# Fitting an antibody to a nucleoside phosphorylase

A phenylalanine, set in a loop just past a tyrosine-bearing strand, is the landmark of this site on the pyrimidine/purine nucleoside phosphorylase from Rhodocyclales. The binder is an antibody Fv.

Target sequence: MTEKTLIEGVSVAKEANVYFGGKCVSHNLTLADGTRKSVGVVLPATLTFTTASPEVMEIVAGACSVRMGGDAEWRSFEAGQTFKVAGSSSFDIQVVGSPMHYVCHFG

Starting design: VH: EVQLVESGGGVVQPGGSLRLSCAASGFTFSLYAMHWVRQAPGKGLEWVSVIYPGGGETYYADSVKGRFSISRDDSKNSLYLQMNSLRTEDTALYYCAKDALFSPNDPDYDPGQMDVWGQGTTVTVSS VL: QSVLTQPPSASGTPGQRVTISCSGSSSIMGRNGINWYQQLPGTAPKLLIYSNNKRPSGVPDRFSGSKSGTSASLAISGLQSEDEADYYCAAGDRSGIYVFGGGTKLTVL

The predicted pose of the binder on its target:
């Protein structure tokens, strides 16, 4: 079992966050050192996420296309890839066909 | 400073249509969810609709679903409410309101923190 | 179908502490933060409390909020005549809908 598929030694909030009418679902995690993350799933949809703090989106399974704050260009991301978003910003995310699974790192 | 100014209210007969506008200034409009909330004379607040950043996600109160359509034009910093098949019970002062920054991955996010409101525009539906 | 229930009225005399309750189903009260709005006569609503117990800048600390289970409460300590207003609790539900309570008219004196 590799660390790529598991986050160990964390507290998991039992109640999920449900956004966009169920198209995005996530759980908050707290690591032993107090670091906070979320793990989530985006169902097939085109959604706009906004950020308060900088985020790093790690794609764990599935794929998506991402377009930063009003840009015309979409970029594709697959499992094992990441993208960064500045705080006080936005990005569009498009998931087609199958659910996409992610980890959001703050910070 | 953050400002919201509603317009487009008026008097219309039942079955008629009206389009409300809300002009926003003083903030990056495209990053925020925007709401319509109404208040009938002498009554409480009734949430009407929300549109999230990007414009693809819209939600409506049951009382207006299928009759009202919320939209936004981020290039014009403008929010709209198209109201069709109007009824006398739609008579109200209609407010637009700005939500706090919508960030679904933020563990501290709560929806519907309407931190700035306009002064409202009056819609009267009467025969 | 989500409903938030408030008493229609509340009252107190200056200097007293008054509480206004808000209750609802677990679908709206369980996971989302409760917000409170103050509406002074003839004015637009103002956000008074967000995320159950947090105050926006400019709101005096004599206003406080709490939530336990499916019940929330707004408390006003050191009641003043200018606190006479309508107070609304509000929250979103899991379907993406937002709901206001019916409102509580607070009378001071």
């Amino acid at each position: 079992m590799t660390e790529k598929t598991l986050i160990e030694g964390v507290s998991v909030a039992k109640e999920a966050n449900v956004y966009f009418g169920g198209k995005c679902v996530s759980h908050n995690l707290t690591l032993a050192d107090g670091t906070r993350k979320s793990v989530g799933v985006v169902l097939p949809a085109t959604l706009t996420f906004t950020t308060a703090s900088p985020e790093v989106m790690e794609i764990v399974a599935g794929a998506c296309s991402v377009r930063m704050g009003g840009d015309a260009e979409w970029r594709s991301f697959e499992a094992g890839q990441t993208f960064k978003v500045a705080g006080s910003s936005s990005f569009d995310i498009q998931v087609v066909g199958s659910p996409m699974h992610y980890v959001c790192h703050f910070g | 400073e953050v400002q919201l100014v509603e317009s487009g209210g008026g008097v219309v007969q039942p079955g008629g249509s009206l389009r409300l506008s809300c002009a926003a200034s003083g903030f990056t409009f495209s990053l925020y969810a925007m709401h319509w909330v109404r208040q009938a004379p002498g009554k409480g607040l009734e949430w009407v609709s929300v549109i999230y950043p990007g414009g693809g996600e819209t939600y409506y109160a049951d009382s207006v679903k299928g009759r009202f359509s919320i939209s936004r034009d981020d290039s014009k910093n403008s929010l709209y409410l198209q109201m069709n098949s109007l009824r006398t019970e739609d008579t109200a002062l209609y407010y637009c309101a700005k939500d706090a920054l919508f960030s679904p991955n933020d563990p501290d996010y709560d929806p519907g923190q309407m931190d700035v409101w306009g002064q409202g525009t009056t819609v009267t539906v009467s025969s | 179908q989500s409903v938030l229930t408030q008493p229609p009225s509340a009252s107190g005399t200056p200097g007293q502490r008054v509480t206004i309750s808000c209750s609802g189903s677990s679908s709206i009260m369980g996971r989302n933060g409760i917000n409170w709005y103050q509406q002074l006569p003839g004015t637009a609503p103002k956000l008074l409390i967000y995320s159950n117990n947090k105050r926006p800048s400019g709101v005096p600390d004599r206003f406080s909020g709490s939530k336990s289970g499916t019940s929330a409460s707004l408390a006003i300590s050191g009641l003043q005549s200018e606190d006479e207003a309508d107070y609304y609790c509000a929250a979103g539900d899991r379907s993406g809908i937002y709901v206001f309570g019916g409102g509580t008219k607070l009378t001071v004196l």

That phenylalanine is F20. Binder residues are marked HC (heavy chain) or LC (light chain), unmarked residues belong to the target, and numbering runs sequentially along each chain. Every structure here, and every gain or loss in binding, is computed rather than measured.

## 1. LC N32G

LC N32, in CDR-L1, has no steady contact with the target. Is the LC N32G variant predicted to bind worse than the starting design?

Result: No, it is predicted to bind better, and the mutation stays. The glycine makes no steady contact either, but HC S103 takes over a hydrogen bond to E55 from HC N105, which gains one to S38. The effect is probably indirect, perhaps through loop flexibility.

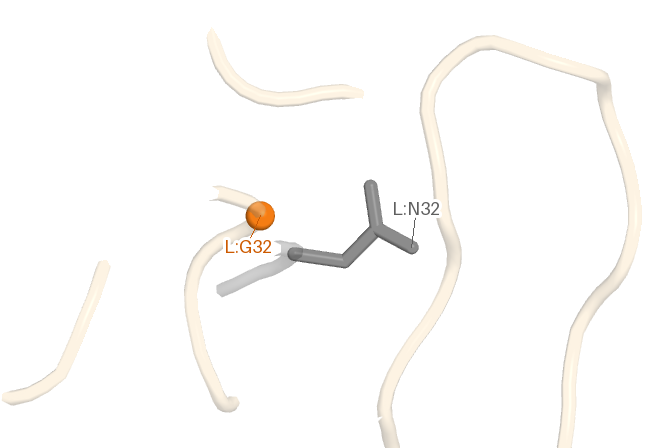
LC N32G, with no target residue near enough to draw; close-ups show old side chains gray, new ones orange and target residues blue. Only one of the repeated predictions is pictured each time, with dashes for its possible hydrogen bonds; the discussion ignores those that don't recur across predictions.

## 2. HC G54S

HC G54, in CDR-H2, only grazes T48. Does HC G54S improve predicted binding, or is it a liability?

Result: It is a serious liability in the model and is dropped. No reliable pose emerges, and so faint an original contact does not explain why.

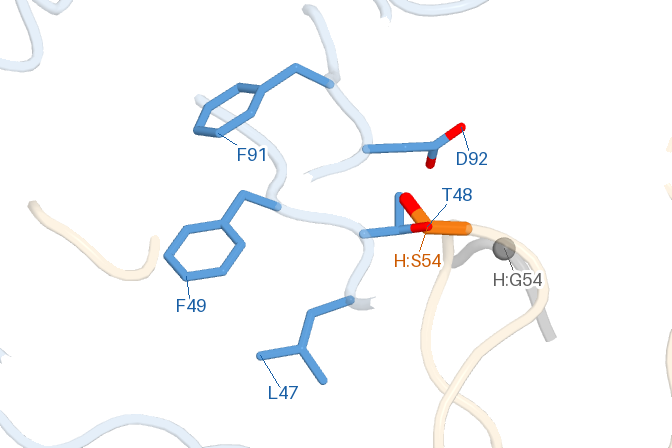
HC G54S laid onto the earlier pose, near L47, T48 and F49.

## 3. HC S103H + HC N105I

In CDR-H3, HC S103 hydrogen-bonds to E55 and the T50 backbone. HC N105 hydrogen-bonds to Y19, S26, S38 and Y102, and rests against C104. With HC S103H + HC N105I, would you expect a stronger or weaker binder?

Result: Much weaker, by prediction, with no dependable placement, so neither is kept. Isoleucine cannot make side-chain hydrogen bonds and histidine needs more room than serine; either could be responsible.

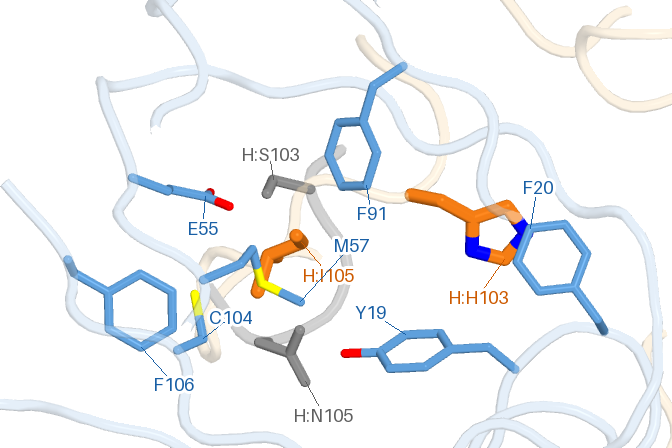
HC S103H + HC N105I among Y19, F20, E55 and C104.

## 4. HC E57D + LC R94K

HC E57, in CDR-H2, lies against F20 and L47 and forms a salt bridge with K23. LC R94, in CDR-L3, brushes V18. Which way does predicted affinity move with HC E57D + LC R94K?

Result: Sharply downward. The model cannot settle on a pose, and the pair is discarded. Both mutations preserve charge, which suggests that reach or shape matters at one position or both.

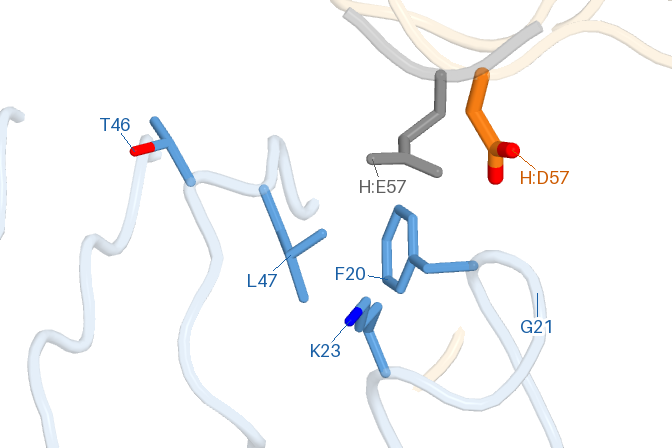
HC E57D near F20, G21, K23 and L47.

## 5. HC P53N

HC P53, in CDR-H2, sits against T48 and T50. Would HC P53N be preferred over the best design so far for engaging the target?

Result: No, the proline version is predicted to bind far better and remains. The variant's position is uncertain. Proline probably supplies both a rigid turn and a nonpolar surface for the threonines.

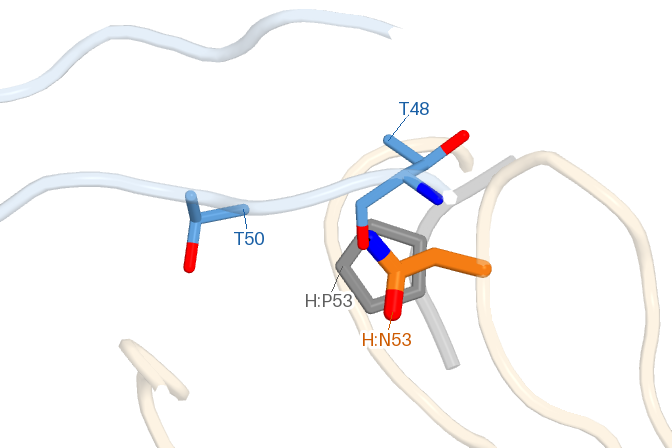
HC P53N beside T48 and T50.

## 6. HC Y59V

HC Y59, also in CDR-H2, covers F20 and G21 and hydrogen-bonds to their backbone. Is HC Y59V expected to bind worse than the best design so far?

Result: Yes, far worse in the prediction, with no convincing complex, so tyrosine stays. Valine has no hydroxyl and is probably too short to reach this loop.

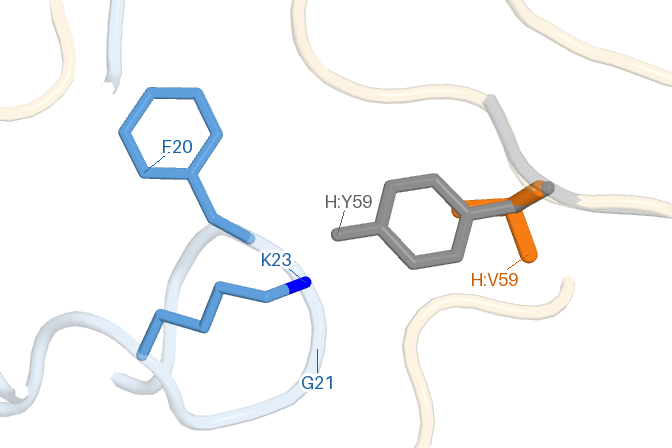
HC Y59V laid onto the earlier pose, near F20, G21 and K23.

## 7. HC G54Q

HC G54 still makes only glancing contact with T48. Does HC G54Q help the modelled binding or hurt it?

Result: Neither; it is predicted to be about neutral, and glycine is retained. Glutamine leans on F20 and T48 and hydrogen-bonds to the T48 backbone, but the pose shifts and HC P53 loses both threonines. Gains and losses may cancel. Since glutamine is tolerated, bulk alone cannot explain the serine result.

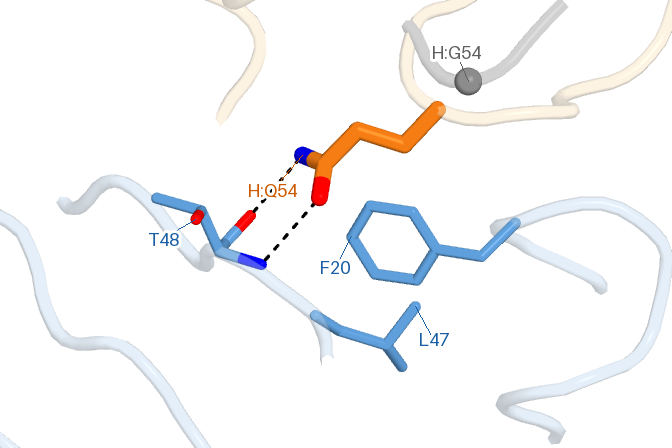
HC G54Q near F20, L47 and T48, with the old binder laid onto the new pose.

## 8. HC A33I

HC A33, in CDR-H1, makes no lasting contact with the target. Would you expect HC A33I to give a stronger or weaker binder?

Result: Stronger, according to the model, and it is carried forward. Isoleucine also stays off the target, and some packing elsewhere is lost, including HC P53 against T48. The contacts do not explain the gain; better support beneath the loops is one possibility.

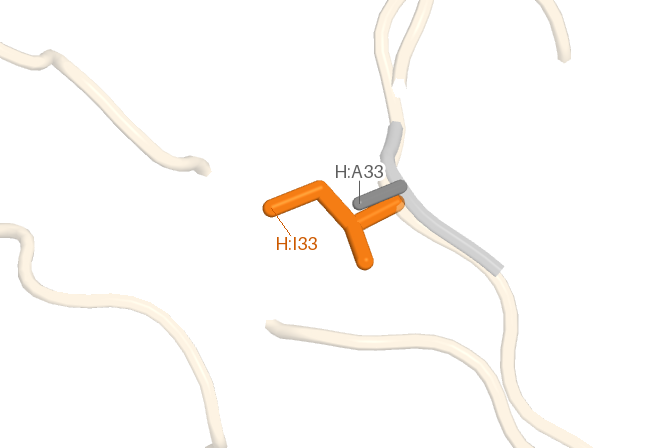
HC A33I, with no target residue close enough to show.

## 9. HC Y52F + HC L101I + LC S95R

HC Y52 in CDR-H2 skims F20, HC L101 in CDR-H3 rests on A52, and LC S95 in CDR-L3 has no steady partner. Where does computed affinity go with HC Y52F + HC L101I + LC S95R?

Result: Upward, and all three are adopted. Isoleucine keeps the A52 contact, while the other two make no steady ones. HC L31 gains packing on T50 and S88, and HC E57 trades its K23 salt bridge for a hydrogen bond to the G21 backbone. HC S103 lets go of T51 and E55. The interface seems to resettle, and no single mutation can take the credit.

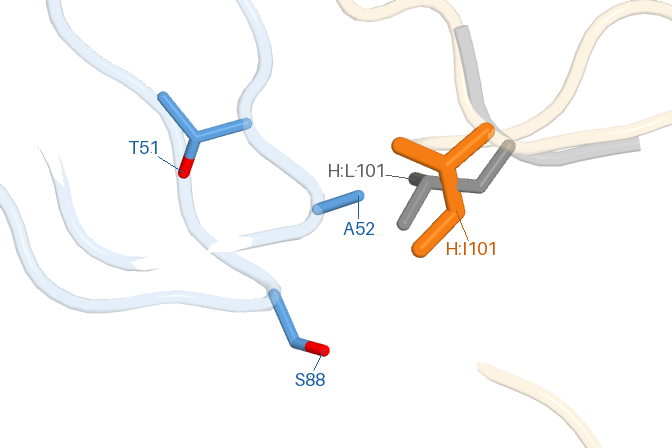
HC L101I beside T51, A52 and S88.

## 10. HC F102M + HC N105Y + HC Y109V

In CDR-H3, HC F102 presses against Y19 and F20, and HC Y109 just reaches Y19. HC N105 nestles among F49, Y102 and C104, hydrogen-bonding to Y102. Would the model prefer HC F102M + HC N105Y + HC Y109V over the best design so far?

Result: No, the existing design is predicted to bind far better and stands. The variant yields no trustworthy pose. Losing an aromatic partner for F20 or crowding the asparagine's niche could each contribute.

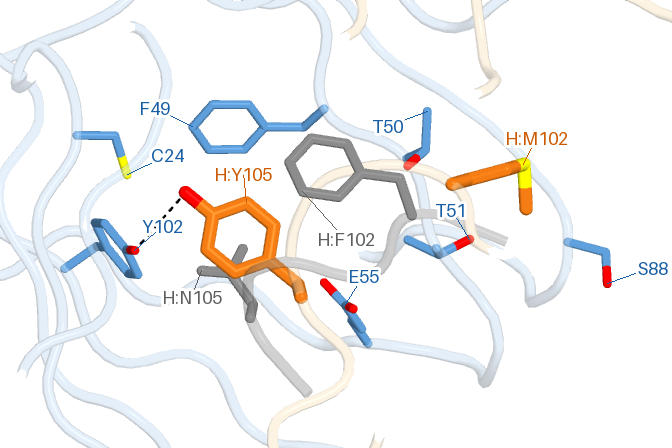
HC F102M + HC N105Y near F49, T50, E55 and Y102.

## 11. LC R31N

LC R31, in CDR-L1, forms a salt bridge with E15. Is LC R31N predicted to bind worse than the best design so far?

Result: Yes, the prediction is worse, so arginine stays. Asparagine hardly reaches E15. Being shorter and uncharged, it cannot keep the salt bridge, which likely accounts for the loss.

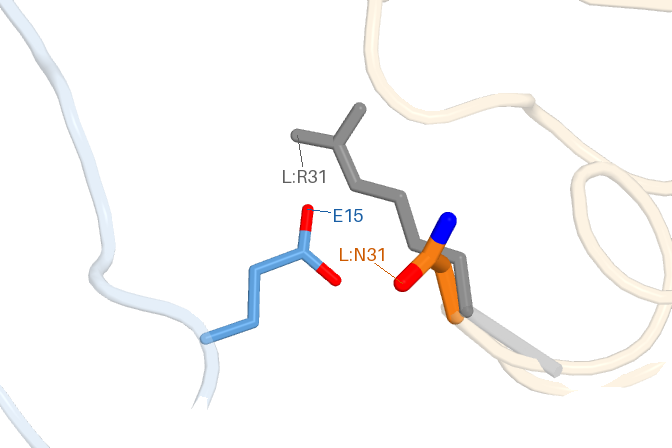
LC R31N opposite E15.

## 12. HC Q113E + LC G30D

Neither HC Q113 in CDR-H3 nor LC G30 in CDR-L1 touches the target steadily. Does HC Q113E + LC G30D improve predicted binding, or is it a liability?

Result: It improves the modelled binding, and both are kept. Neither new acid finds a steady target partner, so the contacts leave this gain unexplained.

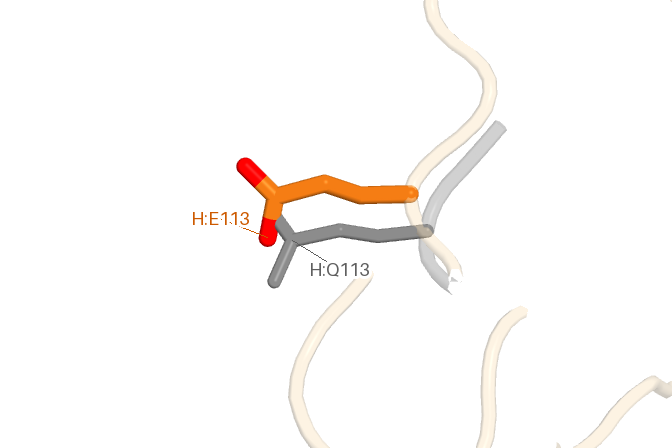
HC Q113E, with no target residue within drawing range.

## 13. HC N105R + HC D106E + LC R94Q

HC N105 occupies its niche by Y102, and its neighbor HC D106 lies on F106. LC R94 now hydrogen-bonds to N17 and Y19. Would you expect HC N105R + HC D106E + LC R94Q to make a stronger or weaker binder?

Result: Far weaker by prediction, without a credible pose, so the set is dropped. Arginine may overfill the niche, and glutamine may miss N17 and Y19. Every replacement of HC N105 so far has fared badly, though always alongside other mutations.

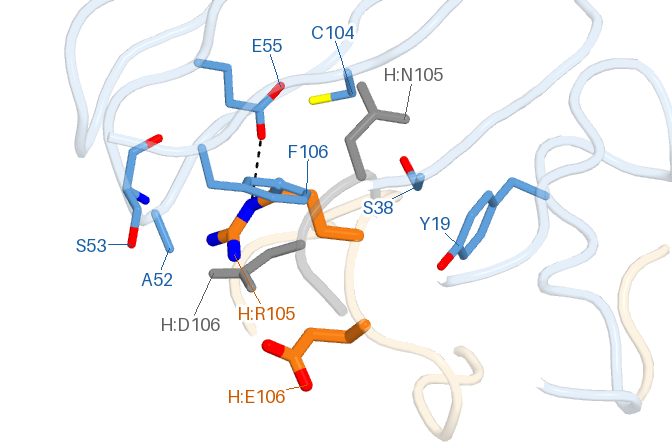
HC N105R + HC D106E near Y19, S38, E55 and F106.

## 14. HC F102L

HC F102 holds its ring against Y19 and F20, while its backbone hydrogen-bonds to T50. Which direction does predicted affinity move with HC F102L?

Result: Steeply downward, with no secure placement, and phenylalanine stays. Leucine is hydrophobic too, so this lone mutation suggests that the target's two rings need a broad, flat partner. The earlier methionine result fits that reading.

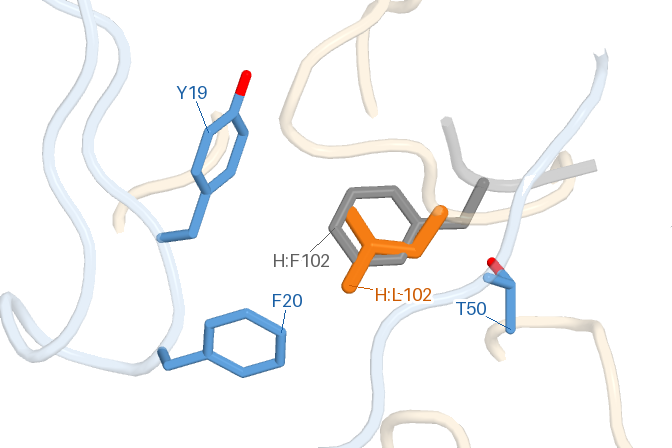
HC F102L beside Y19, F20 and T50.

## 15. HC E57D + HC D108E

HC E57 now touches F20 and hydrogen-bonds to the F20 and G21 backbone. HC D108, in CDR-H3, forms a salt bridge with R36. Would HC E57D + HC D108E be preferred over the best design so far?

Result: Yes, it is predicted to bind better, and both are kept. HC D57 preserves the loop contacts. The longer HC E108 packs against R36 as well as pairing with it, and HC D106 gains its own salt bridge there. A closer grip on R36 may explain the gain, though neither mutation is isolated. Tolerance of HC E57D casts suspicion on LC R94K in variant 4, but the surrounding design has since changed.

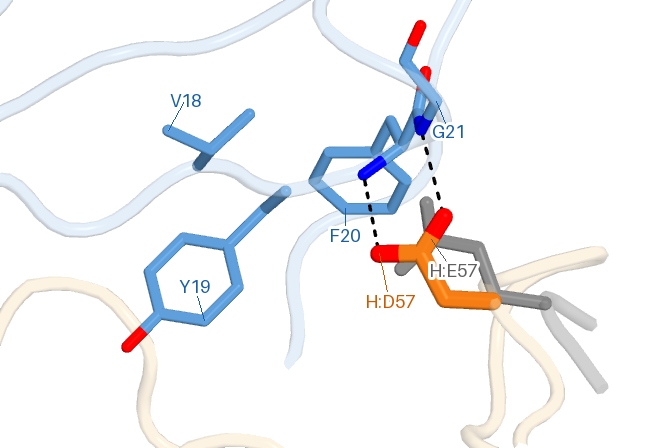
HC E57D near V18, Y19, F20 and G21.

## The final design

Variant 15 is the overall best, with a confidently modelled interface and far better predicted binding than the start. It carries HC A33I + HC Y52F + HC E57D + HC L101I + HC D108E + HC Q113E and LC G30D + LC N32G + LC S95R.

Final sequence: VH: EVQLVESGGGVVQPGGSLRLSCAASGFTFSLYIMHWVRQAPGKGLEWVSVIFPGGGDTYYADSVKGRFSISRDDSKNSLYLQMNSLRTEDTALYYCAKDAIFSPNDPEYDPGEMDVWGQGTTVTVSS VL: QSVLTQPPSASGTPGQRVTISCSGSSSIMDRGGINWYQQLPGTAPKLLIYSNNKRPSGVPDRFSGSKSGTSASLAISGLQSEDEADYYCAAGDRRGIYVFGGGTKLTVL

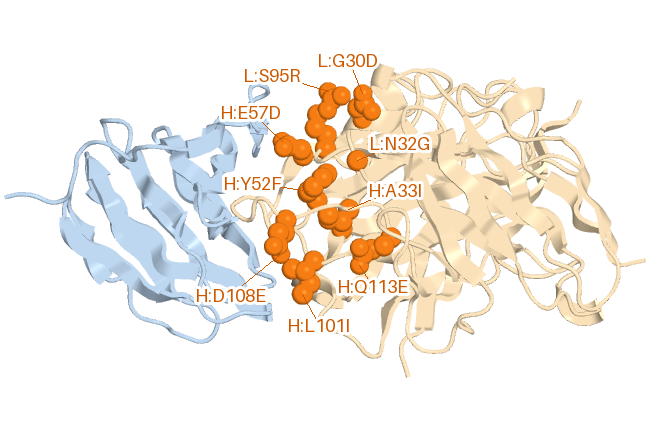
The final complex, with the target pale blue, the binder pale orange and side chains that differ from the start as orange spheres.

## What this target wants

The predictions favor an aromatic ring at HC 102 against Y19 and F20, with HC P104 packing on Y19 and F49. A compact, polar HC N105 appears to suit the niche by Y102. Nonpolar HC L31, HC P53 and HC I101 cover the surface around T50, A52 and S88, while a carboxylate at HC 57 meets the F20–G21 backbone.

Around this core, the models favor acids at HC 106 and HC 108 for R36, and arginines at LC 31 for E15 and LC 94 for N17 and Y19. Several predicted gains come from positions with no steady target contact, so these deserve exploring too.

The predictions argue against leucine at HC 102, asparagine at HC 53 or LC 31, serine at HC 54 and valine at HC 59. Replacing HC N105 or LC R94 also looks risky, although that evidence comes only from combined mutations.